User: An aspartate projects from a helix on this target, a toxin from the Bacteroidota/Chlorobiota group, and a nanobody is designed to sit over it.

The target sequence is MTYKFDVEKFLIDFKHKLKIFDIIFTDRDKNRNALLELGITPQQRLEYIKSLEVENYSSGPHKDTNDTNMPDYWVYGKEINSKEVYIKINFGTMNNPVICMSFHIAEYNLDYPLKGKKE

The starting nanobody is EVQLAESGGGLVEPGGSLRLSCAASGRTGSIFMMGWGRQAPGKQRELVATIFYSGTTDYVDSVKGRFTISRDNAKNTVYLQMNSLKPEDTAVYYCNAMAVDSDGYLSESWGQGTQVTVSS

A model of the two together, with the target as the first chain:
């Protein structure tokens, strides 16, 4: 069970590490194509990642079963230009950047279990 | 604006243990990461263990399972417990802190260092 303060702690530490060691993006077709589909620049993508908050949390932490040396990853969603965007991030390894593993238009609606109100 | 004071270094036999301490003072409220770096003779200083604001820790591979960084919430103090020490761990160990300064920029502070010597 993932509590609100666990998500808050991860995001705070992630954003601080991002300031020190920067971020890298996995070079996958979906991630590259997402910038074109959304009409945003790589710098705008970075600003959206920096703007993630607890209400954007969707799921995690998850073990990376494809690379056991990598830390757990977390899934977030954010509305960008009227599209729901799937964002998957991890903390990266010691002395290396944080990692955005996925940034693309969501194929299915995401859940937001920590979103606190209905408008 | 952050001052760091290390202690706990010394001479120890291989397989032994030491615990380093680092007390932070001054403008400590903006510290978001503390850690330990080390510099062996003829080598560059390397960060080997870090602890972030919310308690996330990380280590370089060469010390994983042997070193443990921890924080005393009440004292602005971090510790490095070093077990199963090897001759290659011989270095000056420096406390490190990362903070946001009064102008909003990243600020890095280092202590004066404490010698750790592992020899038979």
């Amino acid at each position: 069970m993932t509590y609100k303060f666990d998500v808050e702690k991860f995001l705070i530490d992630f954003k601080h590490k991002l300031k020190i060691f920067d971020i890298i993006f996995t070079d996958r077709d979906k991630n590259r194509n997402a910038l074109l589909e959304l009409g945003i620049t790589p710098q705008q993508r970075l600003e959206y990642i920096k703007s993630l908050e607890v209400e954007n949390y969707s799921s995690g932490p998850h073990k990376d079963t494809n690379d056991t040396n990598m830390p757990d990853y977390w899934v977030y969603g954010k509305e960008i230009n009227s599209k729901e965007v799937y964002i998957k991030i991890n903390f990266g390894t010691m002395n290396n950047p944080v990692i955005c593993m996925s940034f693309h238009i969501a194929e299915y609606n995401l859940d937001y279990p920590l979103k606190g109100k209905k408008e | 604006e952050v001052q760091l004071a290390e202690s706990g270094g010394g001479l120890v036999e291989p397989g032994g243990s030491l615990r380093l301490s680092c007390a932070a003072s001054g403008r400590t409220g903006s510290i978001f990461m503390m850690g330990w770096g080390r510099q062996a003779p003829g080598k560059q200083r390397e960060l080997v263990a870090t602890i972030f604001y919310s308690g996330t820790t990380d280590y370089v591979d060469s010390v994983k399972g042997r070193f443990t960084i921890s924080r005393d919430n009440a004292k602005n103090t971090v510790y490095l417990q070093m077990n199963s020490l090897k001759p290659e761990d011989t270095a000056v160990y420096y406390c490190n802190a990362m903070a946001v300064d009064s102008d909003g920029y990243l600020s890095e502070s280092w202590g004066q260092g404490t010698q750790v010597t592992v020899s038979s």

How should I read the comparisons?

Advisor: Structures and binding effects alike are computed estimates, untested by experiment. Each candidate is compared with the parent sequence, the best design so far. Numbering is sequential along each chain, with no antibody scheme. The site combines the target's helical residues from Lys9 to Phe21 with its loop from Phe91 to Asn95.

User: Can the nanobody's p.Asp58Asn variant out-bind the parent sequence?

Advisor: No, it is predicted to fall far short. Asp58, in CDR2, rests against target Met94 and hydrogen-bonds to its backbone. Asparagine has nearly the same shape, yet no reliable binding pose emerges, which suggests that the carboxylate itself matters.

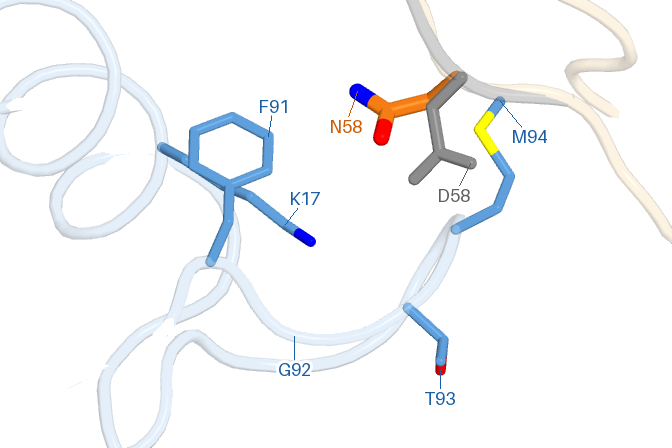
The p.Asp58Asn variant is overlaid on the parent's pose near target Lys17 and Met94, with the old side chain gray, the new one orange and target residues blue. These views use one predicted model apiece and draw its polar contacts as dashes; some don't hold up in repeat predictions, and the text doesn't count them.

User: Does p.Phe52Val sacrifice binding strength?

Advisor: Yes, a great deal of predicted strength is lost. This CDR2 phenylalanine touches target Asp13, Lys17 and Phe91, bridging helix and loop. Valine is probably too short to span them, and the candidate's placement becomes uncertain.

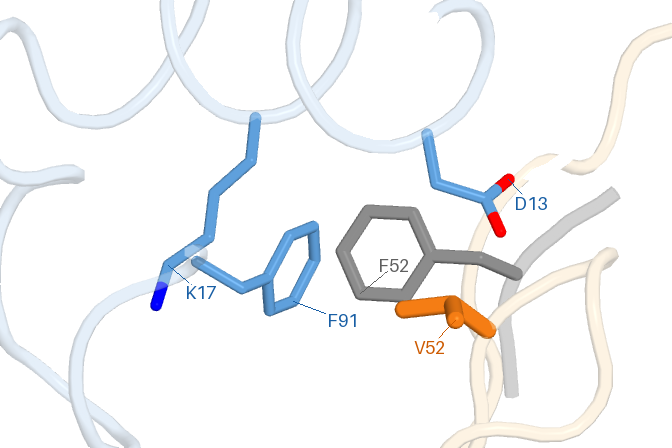
The p.Phe52Val mutation is shown with target Asp13, Lys17 and Phe91.

User: Rank p.Val100Arg against the parent sequence: which binds more strongly?

Advisor: The parent, by a wide predicted margin. Val100 in CDR3 only grazes target Lys19, and the arginine version finds no convincing pose. A long, positive side chain beside a lysine may bring repulsion or crowding.

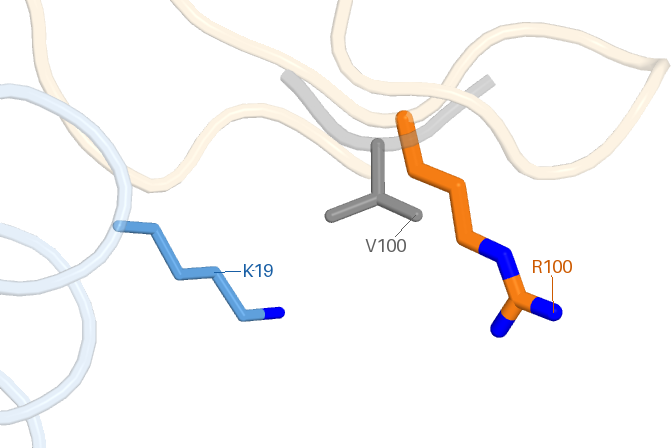
The p.Val100Arg variant is overlaid on the parent's pose beside target Lys19.

User: Would you expect p.Phe32Tyr to loosen the nanobody's hold?

Advisor: Yes, the modelled hold loosens sharply. Phe32 in CDR1 lies against target His16 and Ile20. Tyrosine adds just a hydroxyl, but the complex can no longer be modelled with confidence, hinting that there is little room to spare.

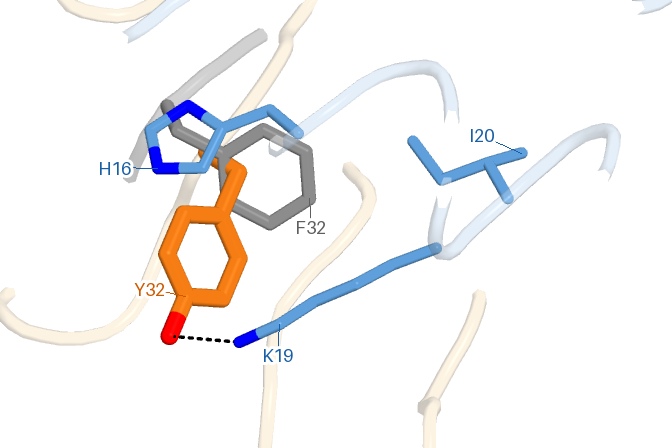
The p.Phe32Tyr mutation appears with target His16, Lys19 and Ile20.

User: Can p.Asp58Gly outdo the parent?

Advisor: No, its predicted binding is much weaker. Glycine removes the side chain that touches target Met94 and bonds to its backbone, and no dependable pose remains. As with asparagine, the missing carboxylate is a plausible cause.

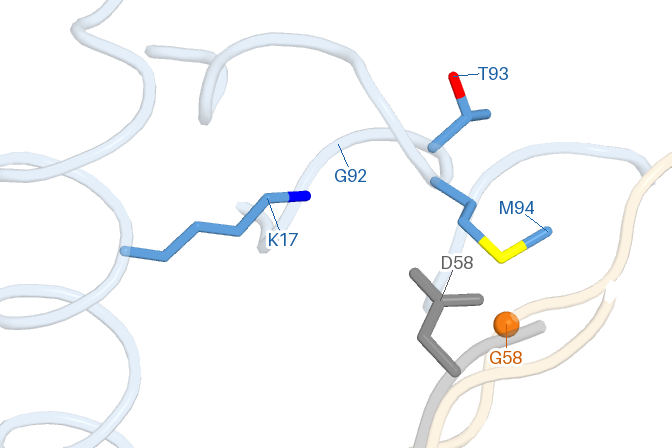
The p.Asp58Gly mutation is drawn with target Lys17, Gly92, Thr93 and Met94.

User: Does p.Met33Arg cost binding strength?

Advisor: Yes, the computed cost is heavy. Met33 in CDR1 makes a nonpolar contact with target Ile20, whereas the arginine candidate has no clear docking position. An isoleucine offers nothing to compensate a charged group, which may explain the loss.

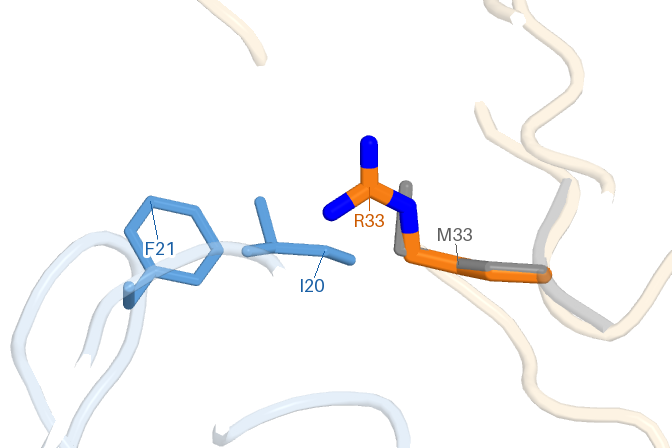
The p.Met33Arg variant is overlaid on the parent's pose near target Ile20 and Phe21.

User: Which binds more strongly, p.Leu106Phe or the parent sequence?

Advisor: The parent is predicted to be far stronger. Leu106 in CDR3 leans on target Lys19, and with phenylalanine the binding arrangement is unresolved. A flat, rigid ring may fit here less well than a branched aliphatic chain.

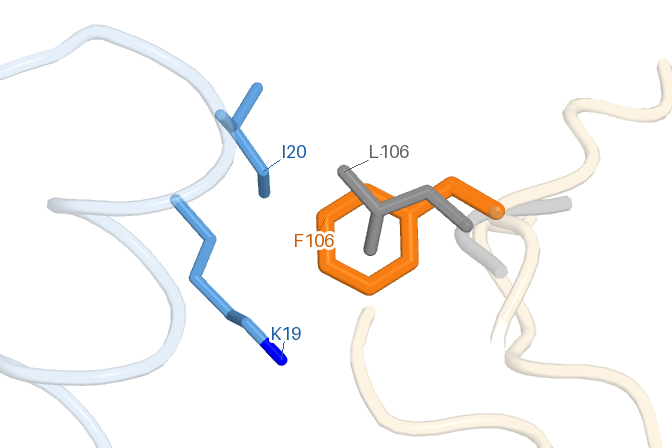
The p.Leu106Phe mutation is shown with target Lys19 and Ile20.

User: Would p.Ser54Gly loosen the hold on the target?

Advisor: No, it is predicted to tighten it, and this candidate becomes the parent sequence. Position 54 in CDR2 gives up its contact with target Lys9 but keeps its backbone hydrogen bond to target Asp13. The nanobody's Gly55 gains a backbone bond to that same aspartate, while framework Leu47 loses one to target Asn95. Glycine's flexibility plausibly lets the turn settle around the carboxylate.

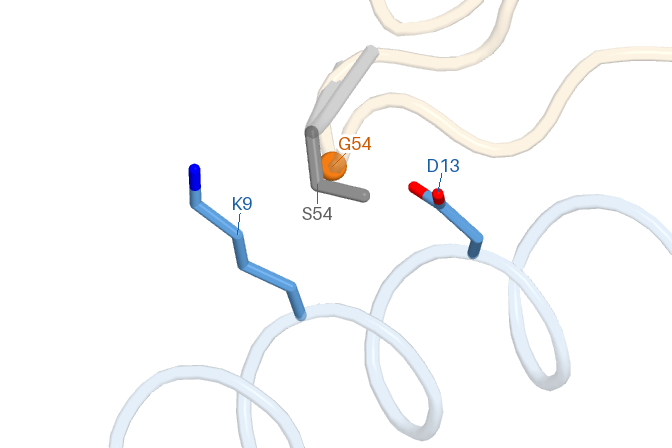
The p.Ser54Gly mutation appears with target Lys9 and Asp13.

User: Can p.Phe32Trp out-bind this new parent?

Advisor: No, it trails badly in the predictions. Tryptophan still touches target His16 and Ile20, as phenylalanine does, but the nanobody's Phe52 loses contact with His16 and its Met98 with Ile20. The larger ring seems to hold its neighbors off the helix.

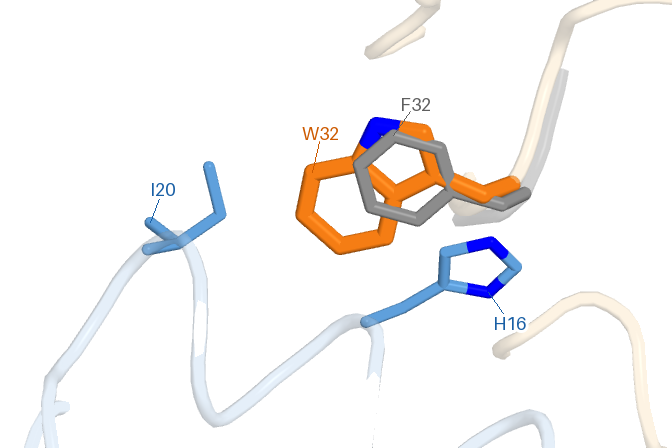
The p.Phe32Trp mutation is drawn with target His16 and Ile20.

User: Does p.Phe52Leu give up binding strength?

Advisor: Yes, the predictions show a steep drop. In the current parent, Phe52 reaches target Asp13, His16, Lys17, Ile20 and Phe91. Leucine, like valine, yields no trustworthy pose, so hydrophobicity alone seems a poor substitute for the ring's broad face.

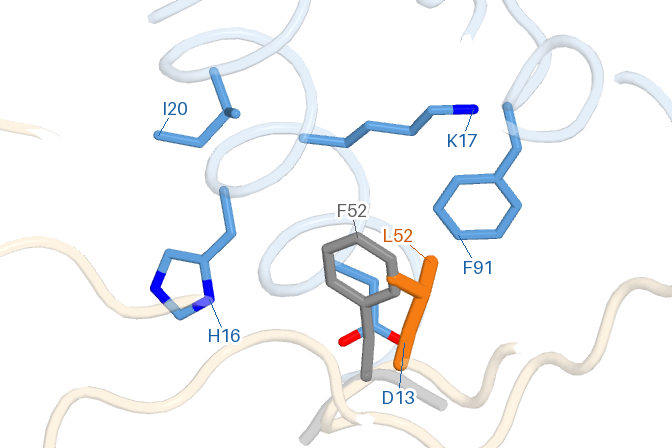
The p.Phe52Leu mutation is shown with target Asp13, His16, Lys17, Ile20 and Phe91.

User: How does p.Thr56Ile rank against the parent sequence?

Advisor: The variant is predicted to be stronger and is carried forward alongside p.Ser54Gly. This CDR2 position loses its side-chain hydrogen bond to target Asp13 but keeps the backbone one. Isoleucine still touches target Asp13 and Phe91 and now reaches Phe10, while the nanobody's Leu47 regains its bond to target Asn95. Covering two phenylalanines is apparently worth more than threonine's hydroxyl.

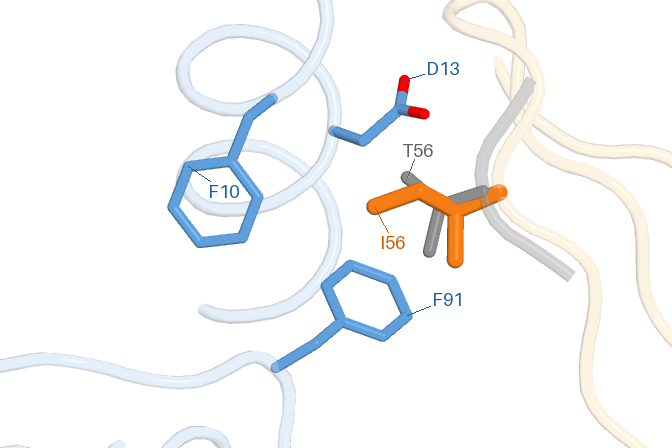
The p.Thr56Ile mutation appears with target Phe10, Asp13 and Phe91.

User: Would you expect p.Asp58Ile to weaken the grip?

Advisor: Yes, the modelled grip weakens. Isoleucine touches target Lys17, Phe91, Thr93 and Met94, but cannot make aspartate's hydrogen bond to the Met94 backbone. The nanobody's Leu47 also loses its bond to target Asn95, and its Phe52 leaves target His16. Wider packing does not seem to replace that polar anchor.

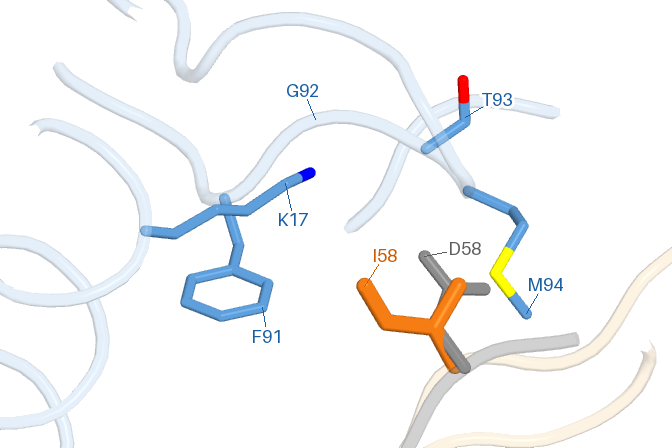
The p.Asp58Ile mutation is drawn with target Lys17 and the loop from Phe91 to Met94.

User: Can p.Phe32Leu beat the parent?

Advisor: Yes, it is predicted to, and it joins the two retained mutations in the parent sequence. Leucine keeps the contacts with target His16 and Ile20. Elsewhere, the nanobody's Tyr53 now meets target His16 and its Val100 packs against target Lys19. Since tyrosine and tryptophan both fare poorly here, a smaller side chain probably lets the surrounding loops come closer.

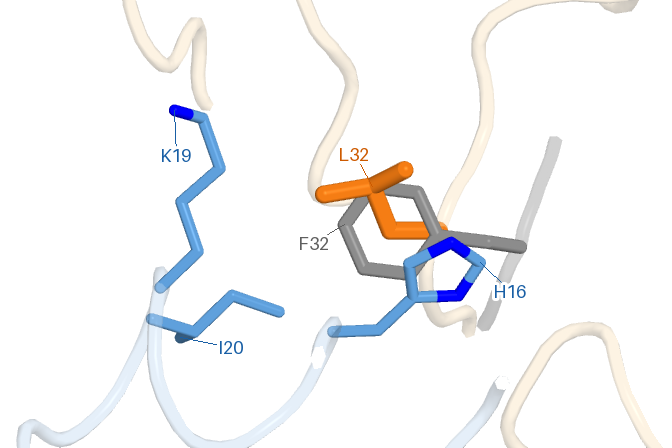
The p.Phe32Leu mutation is shown with target His16, Lys19 and Ile20.

User: Does p.Ile56Asn sacrifice strength?

Advisor: Yes, predicted binding declines. Asparagine preserves the backbone bond to target Asp13 and the contacts with Asp13 and Phe91, but misses target Phe10. Threonine misses it too, supporting the idea that this spot rewards a nonpolar side chain reaching both rings.

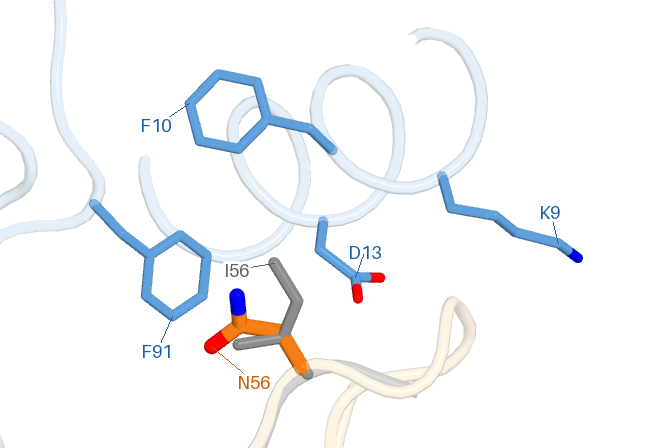
The p.Ile56Asn mutation appears with target Lys9, Phe10, Asp13 and Phe91.

User: Between p.Phe52Ala and the parent sequence, which binds more tightly?

Advisor: The parent, and the computed gap is large. Alanine touches only target Asp13, abandoning His16, Lys17 and Phe91. The nanobody's Met33 picks up target Lys17, but its Leu47 and Val100 lose their links to target Asn95 and Lys19. Removing the ring appears to unsettle both ends of the interface.

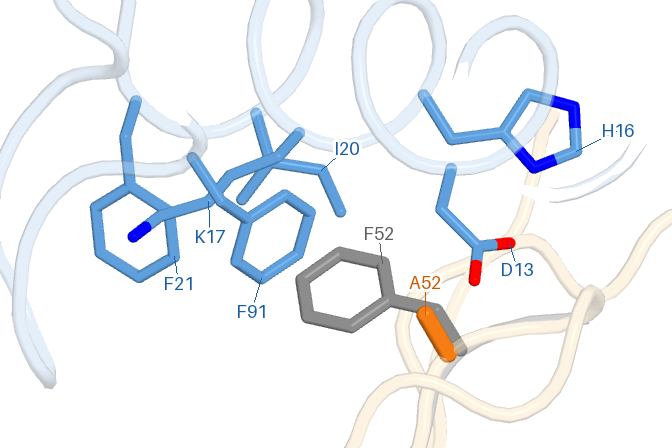
The p.Phe52Ala mutation is drawn with target Asp13, His16, Lys17, Ile20, Phe21 and Phe91.

User: Is p.Tyr53Ile likely to loosen the hold?

Advisor: No, the predicted hold is about the same, so the parent keeps its tyrosine. Tyr53 in CDR2 touches target His16, and isoleucine keeps that contact while adding target Ile12. The ring seems dispensable, though the extra contact brings no evident benefit.

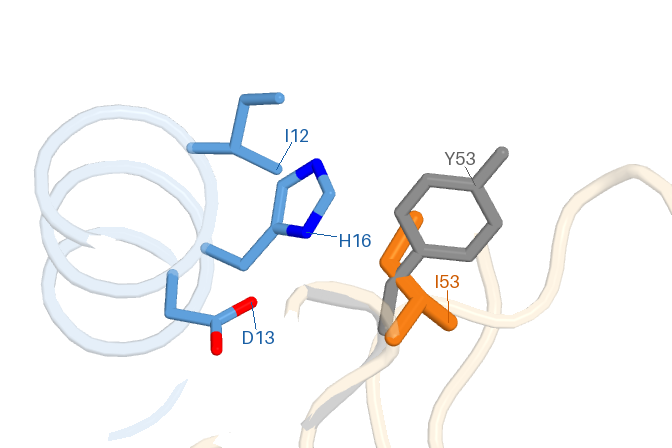
The p.Tyr53Ile mutation is shown with target Ile12, Asp13 and His16.

User: Can p.Leu106Tyr out-bind the parent sequence?

Advisor: No, it is predicted to lag far behind. Leucine now lies against both Lys19 and Ile20 of the target. Tyrosine keeps only Lys19, and the nanobody's Val100 loses its own contact with that lysine. As with phenylalanine, a ring seems awkward here.

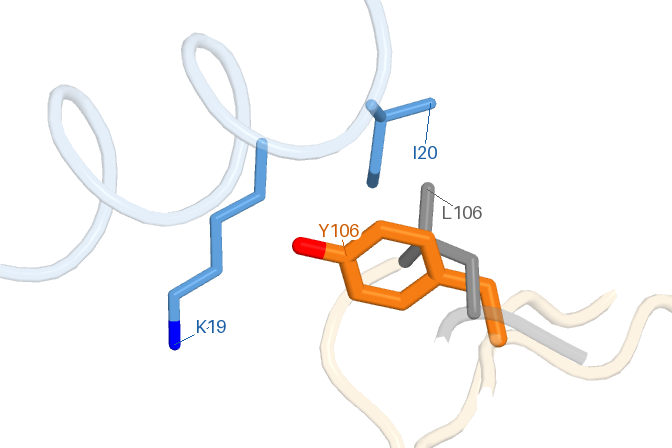
The p.Leu106Tyr mutation appears with target Lys19 and Ile20.

User: Does p.Val100Asp cost any strength?

Advisor: No, predicted strength is roughly preserved, and valine stays. Aspartate trades packing against target Lys19 for a salt bridge with it. The opposite charge is tolerated where arginine is not, but the cost of shedding water from the two charges may cancel their attraction.

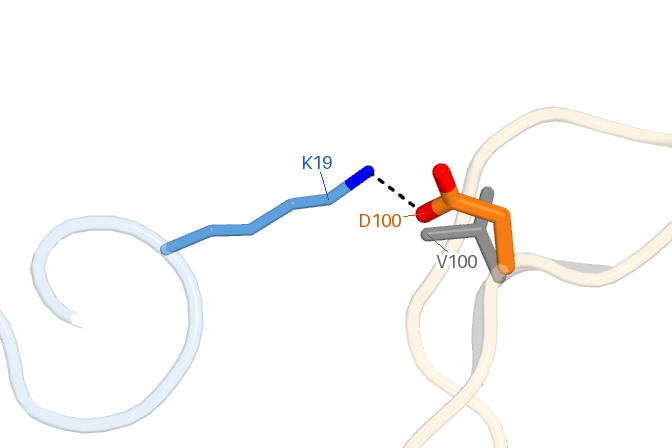
The p.Val100Asp mutation is drawn with target Lys19.

User: Rank p.Leu106Trp against the parent sequence: which is stronger?

Advisor: The parent is expected to bind more strongly. Tryptophan retains leucine's contacts with target Lys19 and Ile20 and adds a hydrogen bond to the Lys19 backbone. The nanobody's Val60 gains contact with target Met94, but its Val100 loses Lys19. The new bond may soften the penalty seen with the other rings without erasing it.

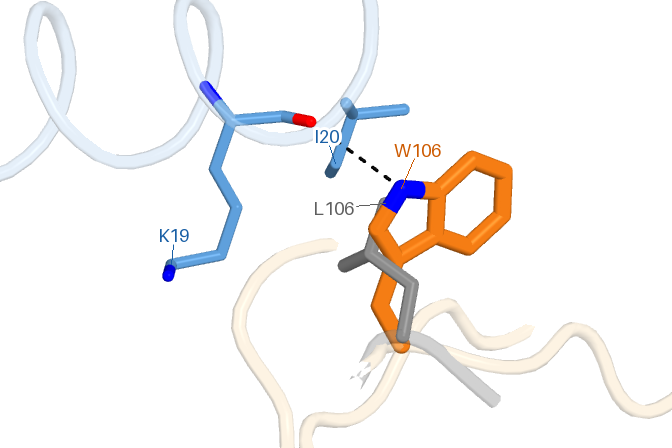
The p.Leu106Trp mutation is shown with target Lys19 and Ile20.

User: Which design comes out best overall?

Advisor: It is p.Phe32Leu/p.Ser54Gly/p.Thr56Ile, which is predicted to bind far better than the starting nanobody and has a confidently modelled interface.

Its sequence is EVQLAESGGGLVEPGGSLRLSCAASGRTGSILMMGWGRQAPGKQRELVATIFYGGITDYVDSVKGRFTISRDNAKNTVYLQMNSLKPEDTAVYYCNAMAVDSDGYLSESWGQGTQVTVSS

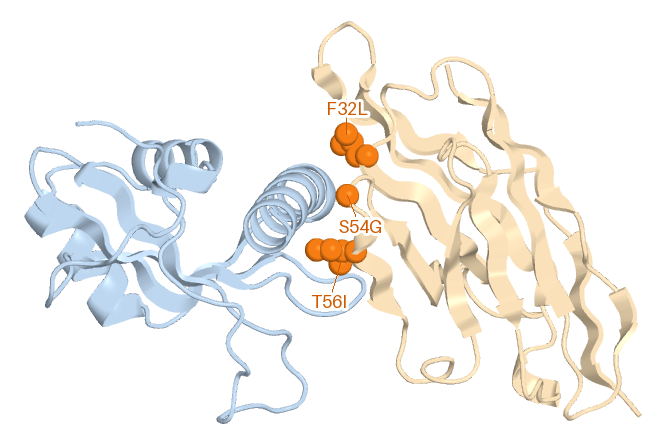
The final complex has the target in pale blue and the nanobody in pale orange, with side chains that differ from the start as orange spheres.

User: What does this target want from a binder?

Advisor: The predictions favor a CDR2 turn whose backbone, at Gly54, Gly55 and Ile56, hydrogen-bonds to target Asp13. Position 56 does best with a nonpolar side chain covering target Phe10 and Phe91. The binder's Phe52 supplies the ring bridging helix and loop, and its Asp58 anchors the backbone of target Met94. Every replacement tried at those two positions lowers predicted binding.

Around target His16, Lys19 and Ile20, the models prefer moderately sized nonpolar residues: the binder's Leu32, Met33 and Leu106. Position 53 accepts tyrosine or isoleucine, and position 100 valine or aspartate. They disfavor aromatic rings at 32 and 106, arginine at 33 and 100, smaller side chains at 52, and loss of the carboxylate at 58.